Designing an antibody Fv against a phage protein

Target phage protein: MPHQLDAPIAHAYRGQTMFLKFVWRRPNDKAPVAAKIIEPAPIHGLGEVAAELMGPWPDYPSAIDEAMAAAERWVDSQLP

Starting heavy chain (HC) and light chain (LC), each numbered sequentially: VH: EVQLQQSGPVLVKPGASVKISCKASGYTFTKYYMHWVRQSNGKSLEWIGRILPGNGKTSYKHNFKDKASLTVDKSSSTAYMELHSLTSEDSAVYYCARGIFFYWGQGTTLTVSS VL: QAVVTQESALTTSPGETVTLTCRSSTGALTLLDAVNWVQEKPDHLFTGLIAGALHRLPGVPARFSGSLIGDKAALTITGAQTEDEAIYFCALHYNGKSVFGGGTKLTVL

This is the structural model for those sequences.
Amino acid sequence: MPHQLDAPIAHAYRGQTMFLKFVWRRPNDKAPVAAKIIEPAPIHGLGEVAAELMGPWPDYPSAIDEAMAAAERWVDSQLP
Amino acid sequence: EVQLQQSGPVLVKPGASVKISCKASGYTFTKYYMHWVRQSNGKSLEWIGRILPGNGKTSYKHNFKDKASLTVDKSSSTAYMELHSLTSEDSAVYYCARGIFFYWGQGTTLTVSS
Amino acid sequence: QAVVTQESALTTSPGETVTLTCRSSTGALTLLDAVNWVQEKPDHLFTGLIAGALHRLPGVPARFSGSLIGDKAALTITGAQTEDEAIYFCALHYNGKSVFGGGTKLTVL
Repeated sequence: MPHQLDAPIAHAYRGQTMFLKFVWRRPNDKAPVAAKIIEPAPIHGLGEVAAELMGPWPDYPSAIDEAMAAAERWVDSQLP
Repeated sequence: EVQLQQSGPVLVKPGASVKISCKASGYTFTKYYMHWVRQSNGKSLEWIGRILPGNGKTSYKHNFKDKASLTVDKSSSTAYMELHSLTSEDSAVYYCARGIFFYWGQGTTLTVSS
Repeated sequence: QAVVTQESALTTSPGETVTLTCRSSTGALTLLDAVNWVQEKPDHLFTGLIAGALHRLPGVPARFSGSLIGDKAALTITGAQTEDEAIYFCALHYNGKSVFGGGTKLTVL
């Protein structure tokens, strides 16, 4: 299988880039057990964890959807 | 398990308003954006807007800002789109879709006819 | 405003590899554009295939893959099958708004 489950998902919103990283108990599970919403580092790569979400989710698409919405809420809380 | 069930087809006259519903089940309604999309002429998709039910925050495509109003009822896990001042150009199939467009409603056909 | 452009139609044969593309008028697509690929089968049956340009969603056959090629996002079907005949849309995200491409009608003969 491709290593797509290991790669963070980038999400740009209001000029801010956030990264979504998922935690899996087993690689073949239907959904992750947690998601981390991560700020960019000042240079490159991943910075601080802004928020952490806990499952359960019915499936991986649901975990992605919730994480994207949470990232946008976090950005909104940081900007006017 | 995740399901989006839309209200049935609607036939109205020009100038009317209609309200289309999208009932969600199988997930926590307040945590996910709900998008509205229309399909005209059997092919093209046009994004109308979205709402986050947890806080009611909306975004609209510019040309739909005065055409559509998005609301939710959190107690019934139902999203609504009201369309105003309808013309024949608004005849289309309207869809609700969640987040990254993995889950879609079945569509609601709107026919605006004199 | 962004205009998202896709091939209007493509024809392929069972077993062949076909690549559909998605381009934005605003510039080169990157992972930051959160490109999503959606399939429409007959009777308005919509489902997501790819999220974030690269991430194949659960239940989507392994023959589907997403990538970024040059300035474009791409959906590749490796070993196309007759049931892959459908319309394929890409959708981009810009600051809380989404834009759909015009859709590619894929015919498998």

Every structure and effect described here is computed, and none has been confirmed by experiment.

1. With the starting design as the reference, what do HC G99E and LC H55K do? Prediction: binding is much weaker. No reliable pose emerges. HC G99, in CDR-H3, lies beside target D65, which a glutamate may repel. LC H55, in CDR-L2, packs against target Q4, A7 and I9, where lysine may fit poorly.

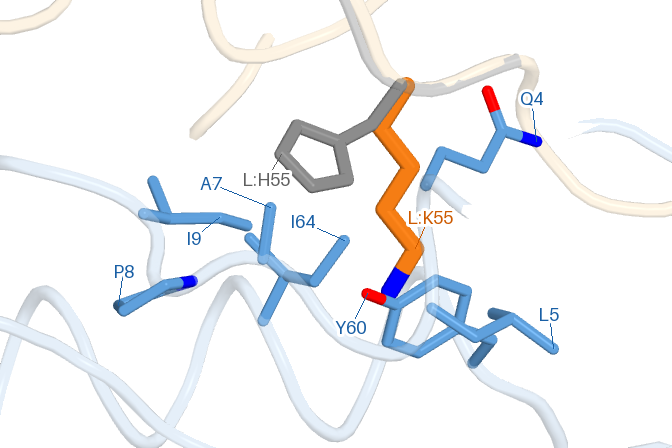
LC H55K overlaid on the reference pose near target Q4, A7 and I9, with the old side chain gray, the new one orange and target residues blue. Here and below, any dashes link polar atoms that lie close in one sampled model; the text follows the consensus of the predictions, so the two can differ.

2. How do HC Y33L and LC N95E compare? Prediction: this candidate scores far above the reference and replaces it. In CDR-H1, leucine only grazes target A69 and E72, giving up tyrosine's packing and its hydrogen bond to E72. In CDR-L3, glutamate keeps the hydrogen bond to the target R14 backbone and adds G15. A better grip on that loop may help, though neither mutation is tested alone.

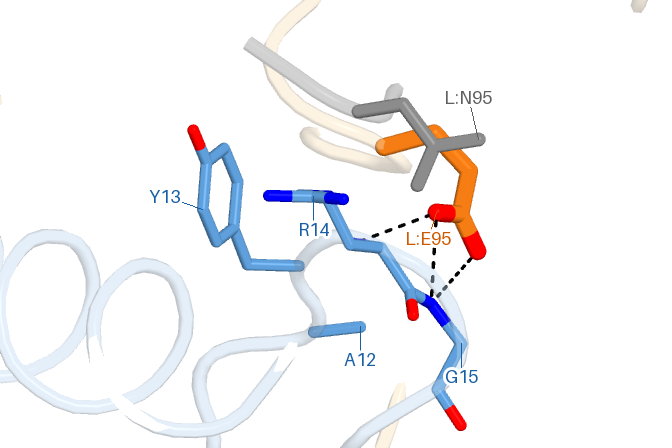
LC N95E beside target R14 and G15.

3. What follows from HC K31E and HC Y103L? Prediction: the candidate is much less likely to bind. Its placement is uncertain. HC K31, in CDR-H1, forms a salt bridge with target E66, so reversing the charge probably brings repulsion. Leucine also cannot supply HC Y103's hydrogen bond to target D59.

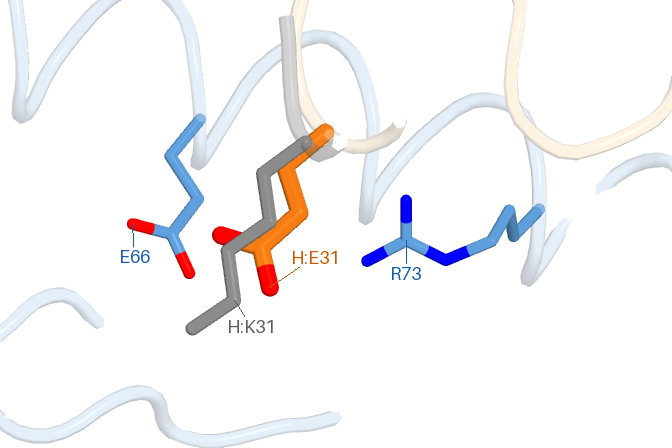
HC K31E near target E66 and R73.

4. What if HC K31Y is paired with HC L52F? Prediction: affinity is much lower. Tyrosine still packs on target E66 but forms no salt bridge. Phenylalanine, in CDR-H2, keeps contact with target R73 and adds A69. The extra packing apparently cannot replace the charge pair.

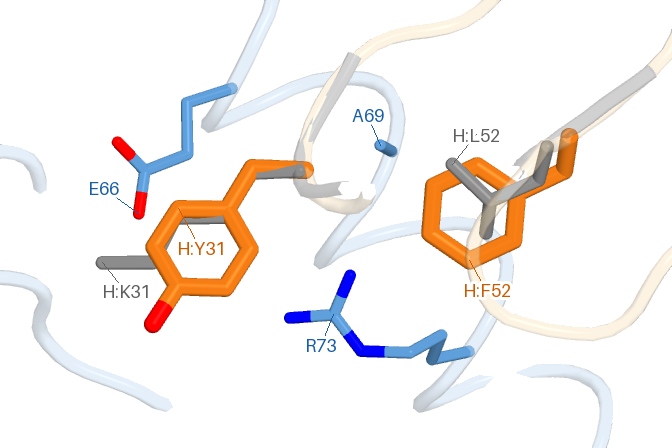
HC K31Y and L52F with target E66, A69 and R73.

5. How do HC R98L and LC H55V fare? Prediction: binding is far weaker. The model finds no dependable pose. In the reference, HC R98 forms a salt bridge with target D65 and a hydrogen bond to S62, while LC H55 hydrogen bonds to target Y60 and the Q4 and A7 backbones. Neither hydrophobic replacement can make these bonds.

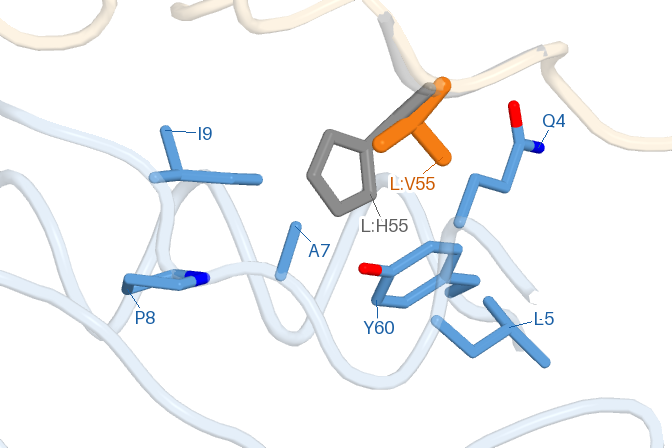
LC H55V overlaid on the reference pose near target Q4, A7 and Y60.

6. What is the effect of HC Y32A and HC G99I? Prediction: the candidate scores far below the reference. Alanine gives up tyrosine's packing along target S62, D65 and E66. Isoleucine gains contact with target D65 and M68, but HC I100 loses its backbone hydrogen bond to D65 and HC K31 its salt bridge, suggesting that the loops sit less well.

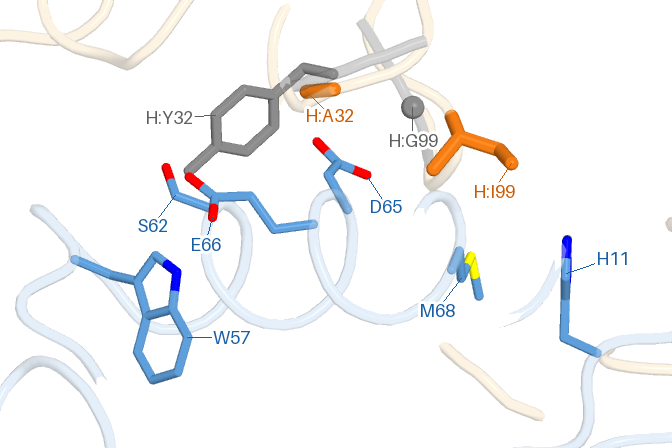
HC Y32A and G99I near target S62, D65, E66 and M68.

7. Where do HC R50N and LC E95W lead? Prediction: a much weaker binder is expected. No pose is convincing. Asparagine cannot keep the CDR-H2 salt bridge from HC R50 to target E72, and tryptophan may be too bulky for the target R14–G15 loop.

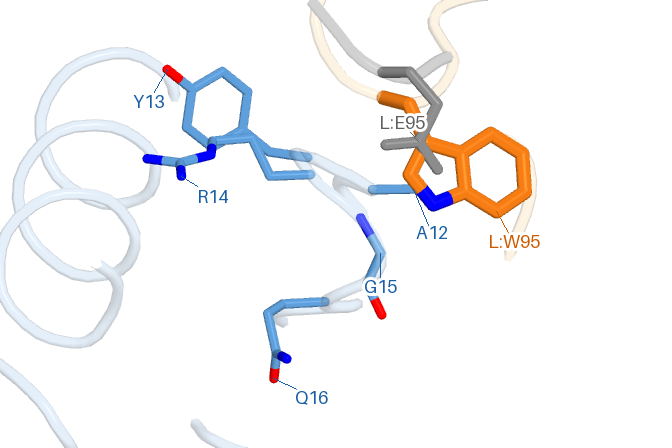
LC E95W beside target R14 and G15.

8. What happens with HC F102R and LC L54F? Prediction: affinity is higher, and this candidate becomes the reference. In CDR-H3, arginine trades packing on target P61 for a salt bridge with D59 and a hydrogen bond to S62, which suits this acidic patch. LC L54 grazes target Q4, whereas F54 makes no lasting contact. Arginine is the likelier contributor, but the pose also shifts: HC R50 reaches target Y13, and HC K57 loses its bonds to Y13 and D76.

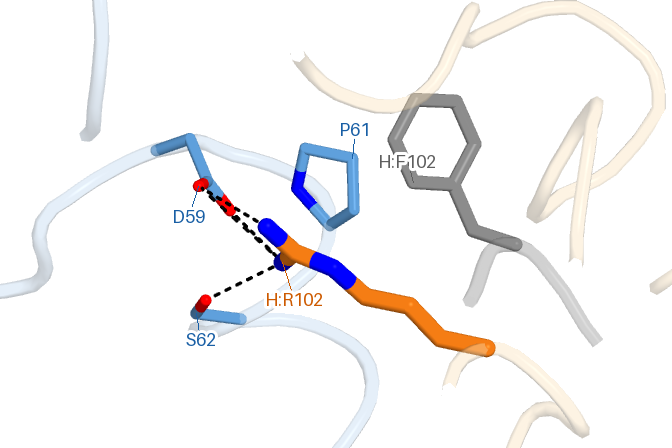
HC F102R with target D59, P61 and S62.

9. How does the design respond to HC L33Y and LC H55F? Prediction: it is much less likely to bind. Tyrosine restores the hydrogen bond to target E72, but HC R50 loses target Y13. Phenylalanine at LC 55 packs on target I9 and I64 instead of Y60 and I64. Either rearrangement could outweigh the recovered bond.

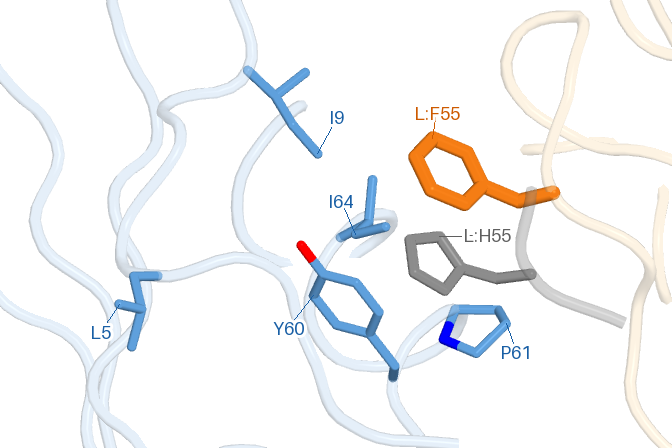
LC H55F among target I9, Y60 and I64.

10. What about LC F54S with LC E95N? Prediction: binding is weaker. Neither residue at LC 54 holds a steady target contact. Asparagine keeps the hydrogen bonds to the target A12, R14 and G15 backbones but loses packing on A12. Glutamate's extra length may matter, although an indirect effect of LC 54 is possible.

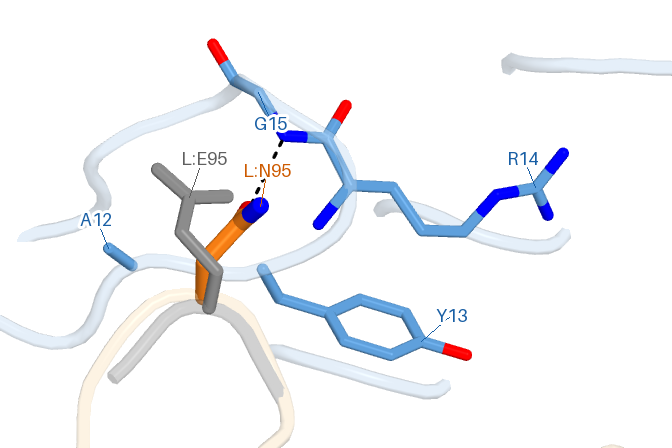
LC E95N beside target A12, R14 and G15.

11. What comes of LC L32I and LC G96W? Prediction: affinity is far lower. The complex has no trustworthy pose. LC L32, in CDR-L1, and LC G96, in CDR-L3, pair backbone to backbone with target A10 and A12, respectively. Branching near the backbone or replacing glycine with a large ring may disturb that pairing.

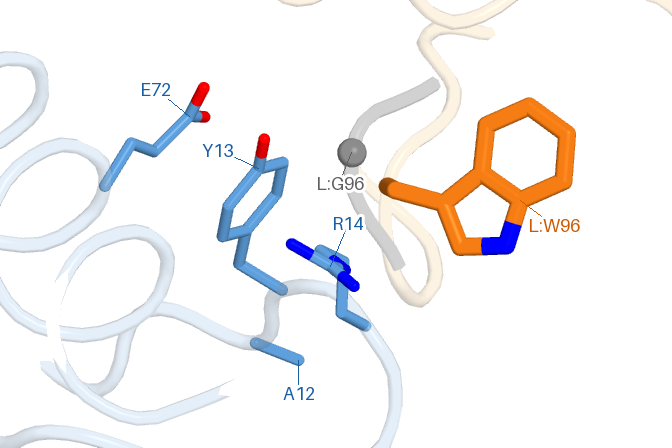
LC G96W near target A12, Y13 and R14.

12. How do HC Y32W and LC F54L score? Prediction: far below the reference. The binding position is unresolved. Tryptophan may not fit where HC Y32 lies against target D65 and E66. LC F54 has no stable contact to lose, so contacts do not explain any part it plays.

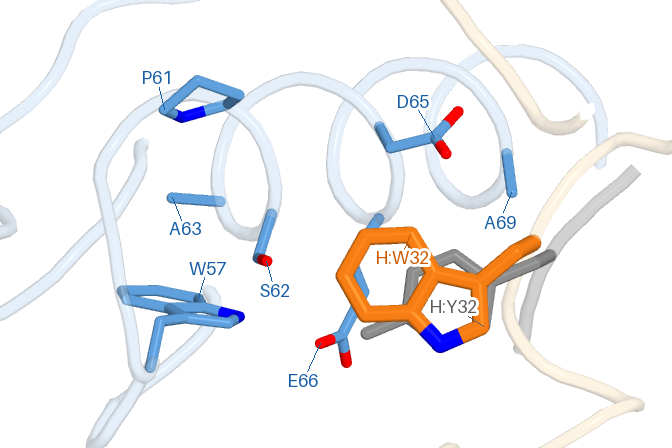
HC Y32W near target S62, D65 and E66.

13. What do HC G99N and HC I100P bring? Prediction: binding is much weaker. No credible pose remains. HC I100 packs on target P61, D65 and M68 and hydrogen bonds to D65 through its backbone. Proline lacks the amide hydrogen for such a bond, and asparagine may crowd the space beside D65.

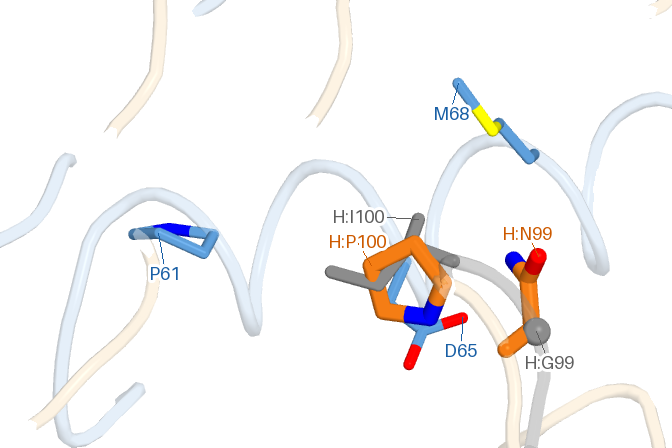
HC I100P and G99N overlaid on the reference pose near target P61, D65 and M68.

14. What changes with HC Y32L and LC P58A? Prediction: the candidate is less likely to bind. Leucine still packs on target D65 and E66, and alanine keeps proline's contact with target D59 while adding a backbone hydrogen bond. Despite gains elsewhere, HC I100 loses its bond to target D65, and packing on target A69 by HC L33 disappears, which may explain the decline.

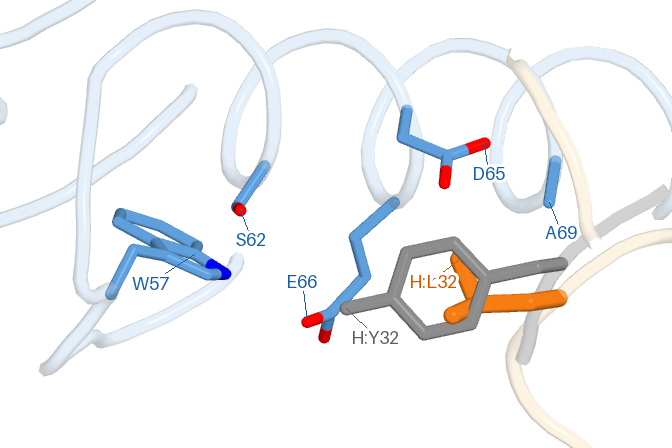
HC Y32L beside target D65, E66 and A69.

15. And HC Y32S with LC P58K? Prediction: affinity is much lower. The pose cannot be assigned with confidence. Serine is probably too small to cover target D65 and E66. Lysine might pair with target D59, but removing proline may loosen this part of the LC.

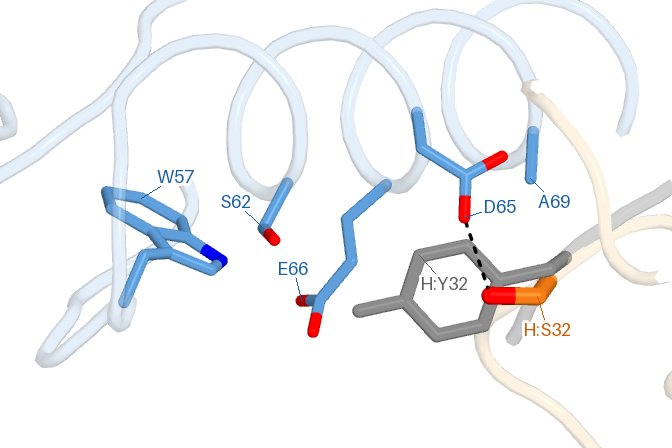
HC Y32S beside target D65 and E66.

16. What results from HC K31Y and HC L33P? Prediction: a far weaker binder is expected. There is no reliable placement. Tyrosine cannot form the salt bridge with target E66, and proline may distort CDR-H1 where leucine packs on target A69 and E72.

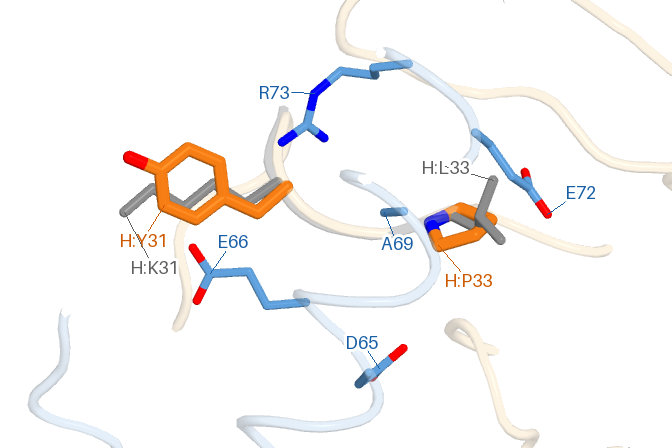
HC K31Y and L33P near target E66, A69 and E72.

17. How do HC L33Y and HC L52W perform together? Prediction: the candidate scores far below the reference. No pose is secure. The reference leucines cover target A69, E72 and R73, and aromatic rings at both positions may crowd this helix face.

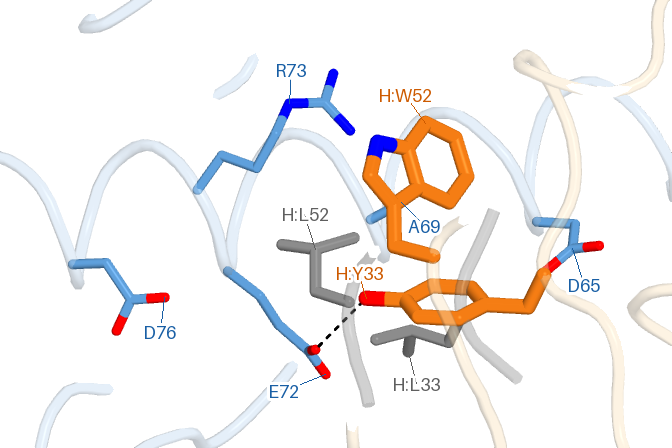
HC L52W and L33Y near target A69, E72 and R73.

The best design is candidate 8, which carries HC Y33L and F102R with LC L54F and N95E. Its modelled interface is confident, and its predicted binding is much stronger than that of the starting design.

Final sequences: VH: EVQLQQSGPVLVKPGASVKISCKASGYTFTKYLMHWVRQSNGKSLEWIGRILPGNGKTSYKHNFKDKASLTVDKSSSTAYMELHSLTSEDSAVYYCARGIFRYWGQGTTLTVSS VL: QAVVTQESALTTSPGETVTLTCRSSTGALTLLDAVNWVQEKPDHLFTGLIAGAFHRLPGVPARFSGSLIGDKAALTITGAQTEDEAIYFCALHYEGKSVFGGGTKLTVL

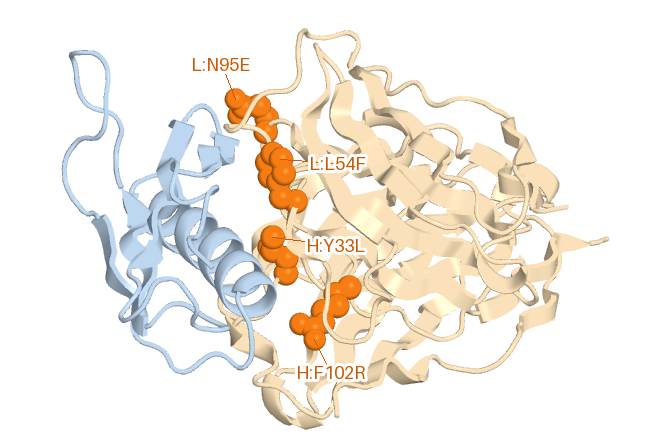
The whole final complex, with the target pale blue, the binder pale orange and side chains that differ from the start as orange spheres.

The predictions favor positive charges along the target's acidic helix and the loop before it: HC K31 for target E66, HC R50 for E72, HC R98 for D65 and HC R102 for D59. Between them, they favor tyrosine at HC 32, moderately sized hydrophobic side chains at HC 33, 52 and 100, and glycine at HC 99. On the LC, they favor H55 against target Y60 and I64, P58 beside target D59, and L32, E95 and G96 bonding to the target backbone from A10 to G15.

The changes to avoid are those that remove the salt bridges, put large rings at HC 33 or 52 or LC 95 or 96, or place proline at HC 33 or 100. Because every candidate changes two residues, these preferences for single positions remain inferences.